Design review of a minibinder against bacterial ureidoglycolate hydrolase

The target is a bacterial ureidoglycolate hydrolase, possibly a single domain of it, and the binder is an 82-residue minibinder.

Target sequence: MNSIQIKPLTYENFQKYGDFVRLDQVSPEKYQRIGQPPVEFYPDLILQNLGSPILGVSLCRVFPRDLKIELTEHHNYTEEGNLPLDGDVYMHVGLATQEVEEMEVEVFEVPKLTFVRLKIGVWHHALYAKGDKPVNVLVLLAERTYHNDCEVKPCNFTFGEKR

Starting binder sequence: NREVRNLQRQLKFYLRHLHKLERRYRAQRRANGGRDDRAAREQFEERKRALKDMLKEVLGELIAADPADREQYRSLIRLYKL

Predicted structure:
Amino acid sequence: MNSIQIKPLTYENFQKYGDFVRLDQVSPEKYQRIGQPPVEFYPDLILQNLGSPILGVSLCRVFPRDLKIELTEHHNYTEEGNLPLDGDVYMHVGLATQEVEEMEVEVFEVPKLTFVRLKIGVWHHALYAKGDKPVNVLVLLAERTYHNDCEVKPCNFTFGEKR
Amino acid sequence: NREVRNLQRQLKFYLRHLHKLERRYRAQRRANGGRDDRAAREQFEERKRALKDMLKEVLGELIAADPADREQYRSLIRLYKL
Repeated sequence: MNSIQIKPLTYENFQKYGDFVRLDQVSPEKYQRIGQPPVEFYPDLILQNLGSPILGVSLCRVFPRDLKIELTEHHNYTEEGNLPLDGDVYMHVGLATQEVEEMEVEVFEVPKLTFVRLKIGVWHHALYAKGDKPVNVLVLLAERTYHNDCEVKPCNFTFGEKR
Repeated sequence: NREVRNLQRQLKFYLRHLHKLERRYRAQRRANGGRDDRAAREQFEERKRALKDMLKEVLGELIAADPADREQYRSLIRLYKL
């Protein structure tokens, strides 16, 4: 199997997995705004279904590593929010299926300050730092999801351009 | 039809987990002597709602993508009160 191509994050390419907003590109031409300078508010850029009344806010710090997908996971009862705070990342995804063998993996480049919402059951894992520095990723899930709603499975894919 | 197959796999996933969620909650209530645990009940209800939202989305997409089996998908919508 050849290396999986990295795709740009577009609504056409990503809508079956979830949605996203590039927070550094939010403007009144594209999004509803409340107020005007010196204070602008853009409500509900993403609506995330937690499946819980309590949100857990977590940090995932990813270090540069080989572009190999050796683990994948999904959450059966909650959506997941990911926001790379300070660097660009790659994200692998697969449609919500029961068996990891049914996963057809795609990989997207996610620019920093892009909030990504994953639908319930979408296969994914920790993001992959694009550059040579660690990237801090804000992760939003229902409380205790990693403890009580996280199925991790081994897999074996490689992605990125050949040199 | 790859699009329909992928949607059917997702439908199977969400249905399976809805039933698993219901079975687990019933077992938890039995283990708790039938007593209400508000935190467990609220989590169950919120998770159930979240899975039903996904079922509604997937079944809507199946009705559009697989018209030959449209009535089967509509029956599921009615059965699960989506």

The site consists mostly of loops. The binder's first helix lies along target L95 to Q98, with the acidic E102 and E104 at one end and N76 and Y77 at the other. Its second helix faces the target loop from N49 to P53, along with Y77, K119 and I120.

All structures and shifts in binding here are computed predictions, unchecked by experiment. Each mutant is built on and compared with the template, meaning the best design up to that point.

Changing F13Q and R16A together in the first helix is expected to hurt greatly. In the template, F13 rests against target H74, N76, A96, T97 and G121, while R16 lies on target Q98. The mutant cannot be placed reliably on the target. Losing the broad aromatic contact is a plausible cause, but its effect cannot be separated from that of R16A.

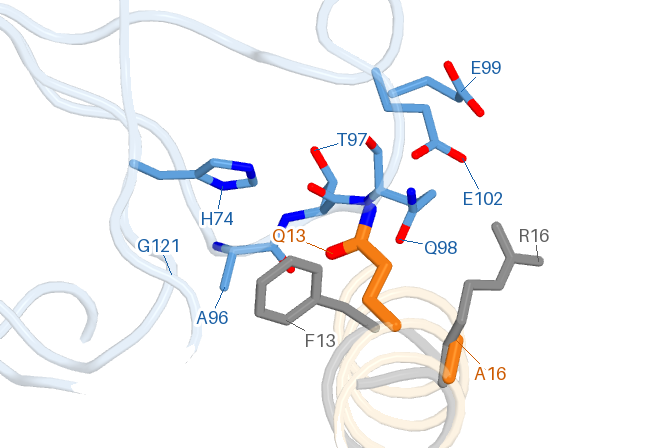
F13Q and R16A overlaid on the template's pose, with old side chains gray, new ones orange, and target residues including H74, A96, T97 and Q98 blue. Only one of the repeated predictions is pictured each time, with dashes for its possible hydrogen bonds; the discussion ignores those that don't recur across predictions.

The Q43R mutant, in the second helix, is predicted to bind far worse. Q43 only grazes target G51 and N148, whereas arginine brings a positive charge close to target R144. Binder R9 also loses its salt bridge to target E102, and binder Q10 and Y14 lose contact with target L95 and A96, respectively. Repulsion at this edge may unsettle the other helix too.

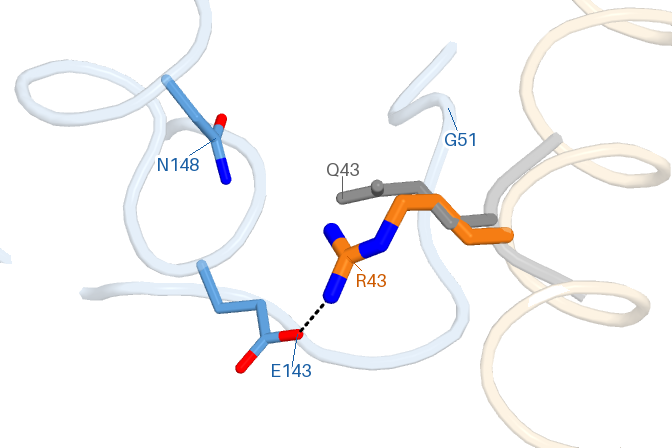
Q43R with target G51, E143 and N148.

A50G, also in the second helix, is expected to help. Alanine makes glancing contact with target N49, G51, Y77 and I120, and glycine brushes only N49 and I120. Binder H17 gains a hydrogen bond to target Y77, while binder D53 loses its hydrogen bond to target N49 and binder Q10 leaves target A96. Glycine usually costs a helix some stability, but removing the methyl group may let this one settle more comfortably against the loops. This mutant becomes the template.

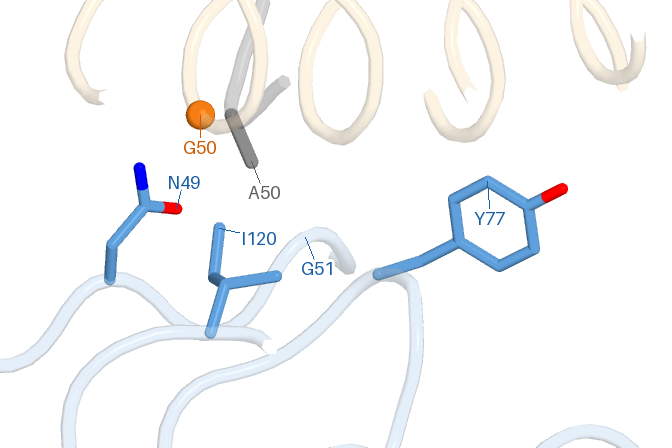
A50G beside target N49, G51, Y77 and I120.

With H17N in the first helix, predicted binding stays about the same. Histidine touches target N76 and Y77 and hydrogen-bonds to Y77, while the shorter asparagine touches and hydrogen-bonds to N76 alone. Binder R16 also loses its hydrogen bond to target Q98. The new polar contact may roughly offset these losses, and the template keeps H17.

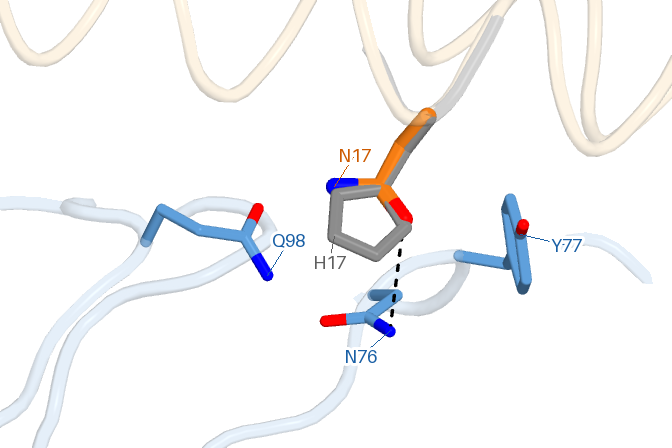
H17N near target N76, Y77 and Q98.

N6Q, early in the first helix, is expected to make little difference. Both amides lie against target L95, but the longer glutamine lacks asparagine's hydrogen bond to target E104. That bond seems to add little, perhaps because water can replace it. The change is not kept.

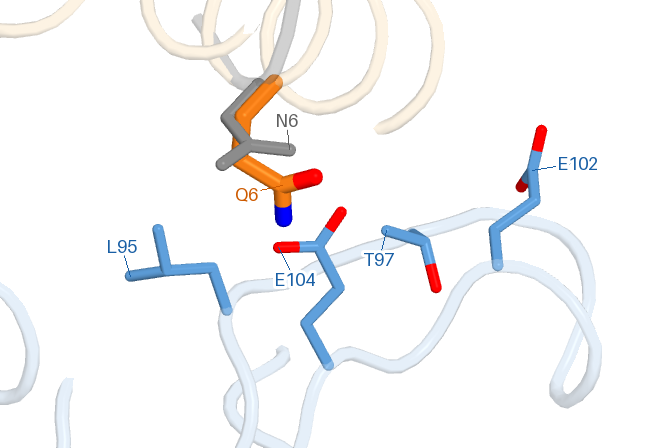
N6Q with target L95, T97, E102 and E104.

Pairing R9Y in the first helix with E46M in the second leaves predicted binding essentially level. Tyrosine preserves arginine's contact with target T97 and E102 but gives up the salt bridges to E102 and E104. Methionine extends position 46 from target G51 onto S52 and P53. A loss and a gain may cancel, or both changes may be nearly neutral. The template stays as it is.

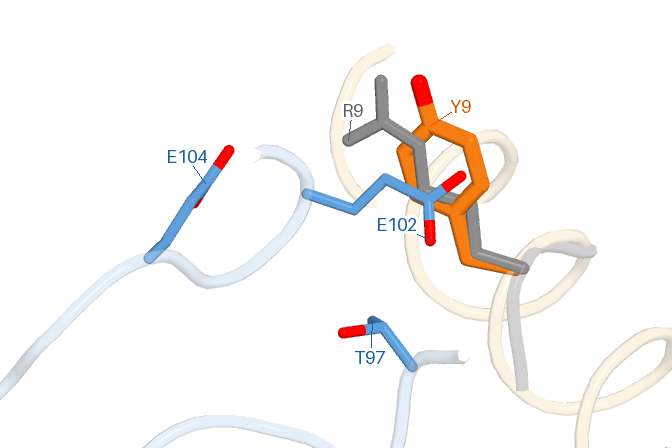
R9Y beside target T97, E102 and E104.

The first-helix change K12Q is expected to hurt badly. Neither lysine nor glutamine holds a lasting contact with the target, so local contacts do not explain the result. The binder nevertheless shifts, with N6 losing its contact with target L95 and its hydrogen bond to E104, and binder R9 coming off target T97.

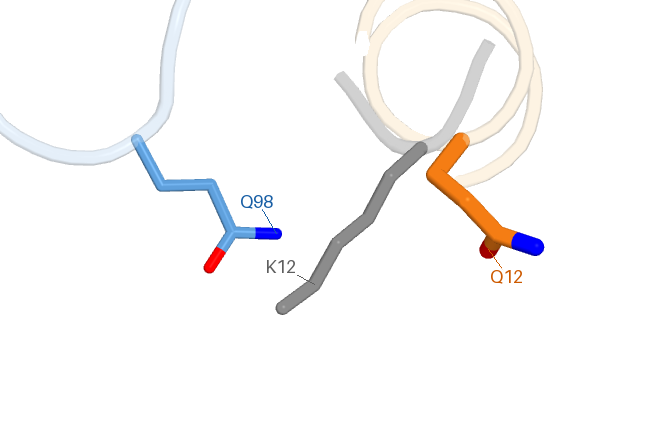
K12Q and target Q98.

The E46S mutant is predicted to bind about as well as the template. Serine lies against target G51 just as glutamate does, which suggests that this second-helix contact needs neither a negative charge nor a long side chain. Serine is not adopted.

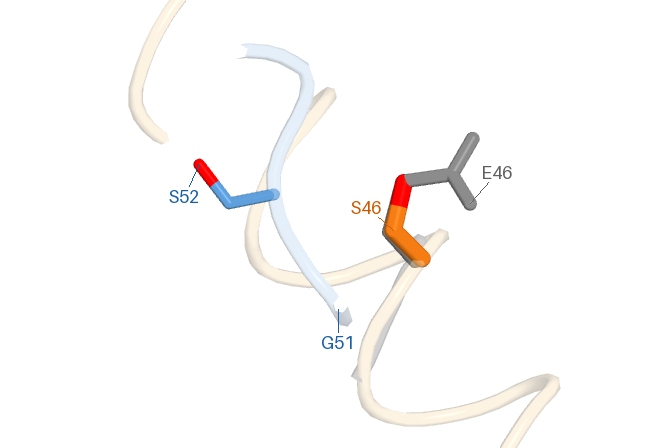
E46S next to target G51 and S52.

Together, R2N and R9H in the first helix are expected to hurt. Asparagine loses R2's salt bridge to target E104 and finds no stable partner. Histidine still touches target E102, but lacks R9's contact with T97 and its salt bridges to E102 and E104. Since the earlier R9Y mutant loses R9's bridges with no net predicted cost, the trouble may lie in removing both arginines or in the lost T97 contact. Neither change is tested alone.

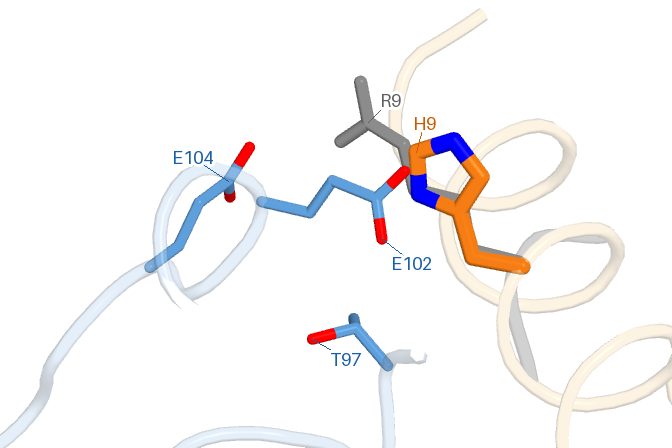
R9H with target T97, E102 and E104.

Q10E, in the first helix, gives a mutant predicted to bind much worse. Glutamine rests on target L95, whereas glutamate forms a salt bridge with target K119. Binder E46 gains contact with target P53, and binder G50 gains a backbone hydrogen bond to target N49. However, binder N6 loses target L95 and E104, and binder R9 no longer packs against target E102. The new charge pair may draw the first helix away from a better position.

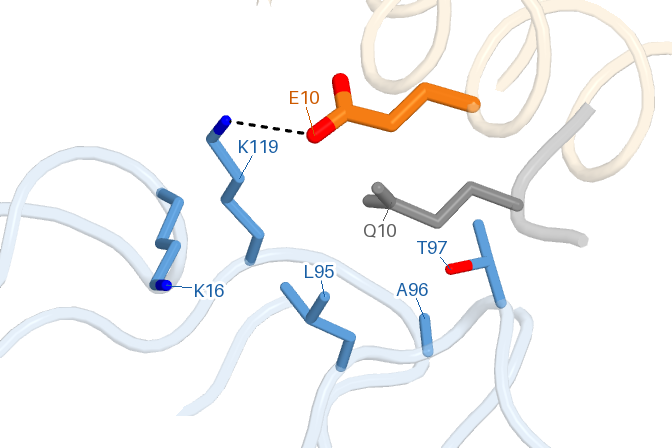
Q10E among target K16, L95, A96, T97 and K119.

G50P is expected to hurt. Where glycine only skims target N49 and I120, proline presses against both and against G51. Binder D53 regains its hydrogen bond to target N49, but binder R47 loses contact with target G51. Proline adds bulk and lacks the backbone amide hydrogen that a helix uses. Since both alanine and proline fare worse than glycine, this part of the second helix appears to need clearance.

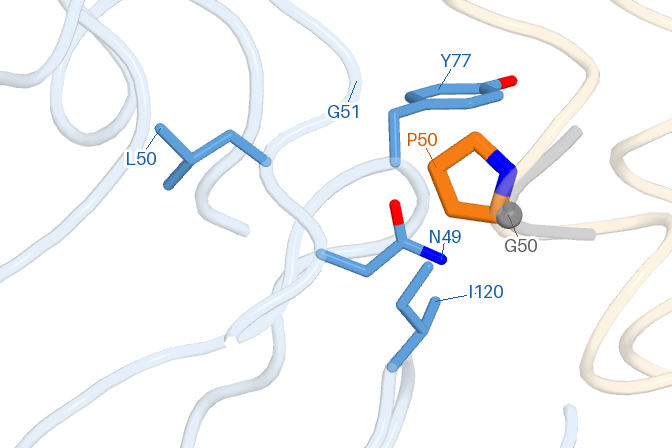
G50P beside target N49, L50, G51, Y77 and I120.

The first-helix mutant carrying R2M and Q10H is predicted to bind far worse. The template's R2 pairs with target E104 and its Q10 touches target L95, but the mutant has no dependable bound arrangement. Methionine cannot make the salt bridge, and a rigid histidine ring may fit poorly where glutamine sits. Either change, or both, could be responsible.

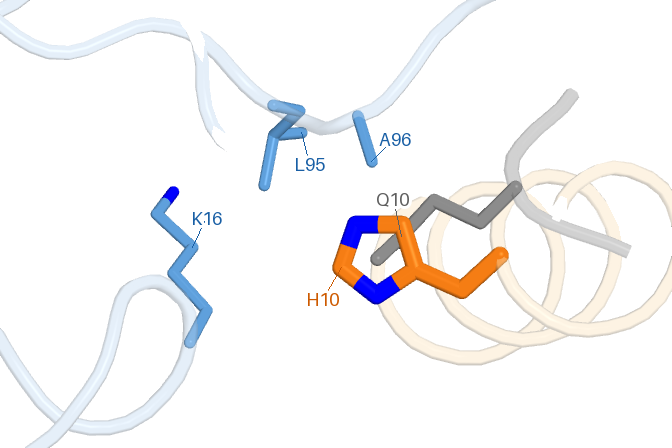
Q10H near target K16, L95 and A96.

Combining F13H in the first helix with L51F in the second is expected to hurt severely. In the template, F13 spans target H74, N76, A96, T97 and G121, and L51 leans on target Y77. How the mutant sits is uncertain. Histidine is smaller and more polar than phenylalanine, and the larger ring at position 51 could crowd target Y77, so the loss cannot be assigned to one change.

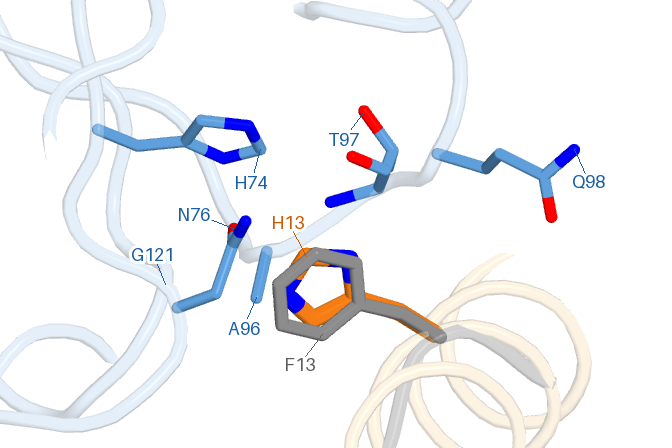
F13H overlaid on the template's pose, with target H74, N76, A96, T97, Q98 and G121.

With E57M in the second helix, the binder is predicted to bind much worse. Glutamate forms a salt bridge with target K119, and with neutral methionine no convincing placement emerges. Because this is the only change, it suggests that the charge pair helps anchor the second helix.

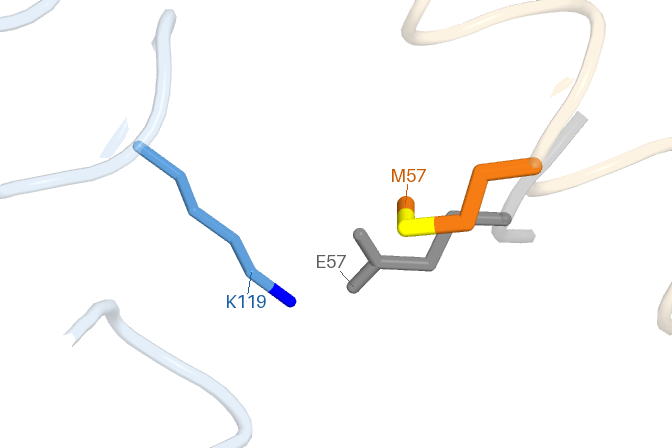
E57M and target K119.

R16H in the first helix together with E46M in the second is expected to help. Histidine stays against target Q98 without arginine's hydrogen bond. Methionine reaches beyond target G51 to S52 and P53, a surface that plausibly suits a flexible nonpolar side chain. Binder K12 and F13 gain contact with target Q98, while binder H17 loses both its hydrogen bond and its packing with target Y77. E46M makes the same contacts alongside R9Y with no net gain, so the credit belongs to the pair. Both changes enter the template.

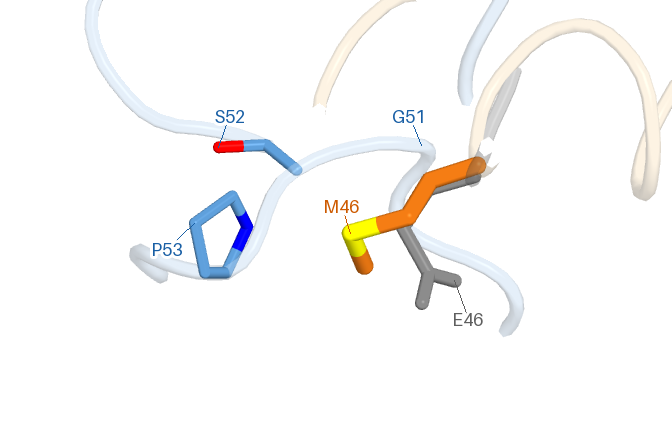
E46M beside target G51, S52 and P53.

The best design overall carries R16H, E46M and A50G, and is predicted to bind far better than the starting binder, with a confidently modelled interface.

Final binder sequence: NREVRNLQRQLKFYLHHLHKLERRYRAQRRANGGRDDRAAREQFEMRKRGLKDMLKEVLGELIAADPADREQYRSLIRLYKL

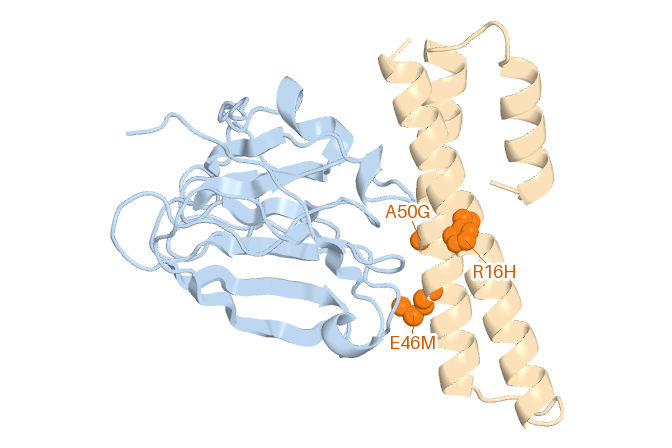
The final complex, with the target pale blue, the binder pale orange and the side chains that differ from the start as orange spheres.

On the first helix, the predictions favor an aromatic center flanked by polar and basic side chains. Binder F13 sits among target H74, N76, A96 to Q98 and G121. Binder Y14, never varied, touches target A96 and I120 and hydrogen-bonds to the I120 backbone. Binder R2, R5 and R9 meet the target's acidic E102 and E104 patch, neutral Q10 lies on target L95, and binder K12 and H16 lie on target Q98. Positions 6 and 17 tolerate the polar replacements tried.

On the second helix, the predictions favor an acid at 57 facing target K119, glycine at 50 and, in company with H16, methionine at 46 along target G51 to P53. Nonpolar L51 and M54 cover target Y77 and I120, respectively. The predictions argue against positive charge at binder position 43, negative charge at 10, proline at 50, glutamine at 12 and loss of the acid at 57. On the less certain evidence of paired changes, they also discourage a polar residue at 13 and removal of R2.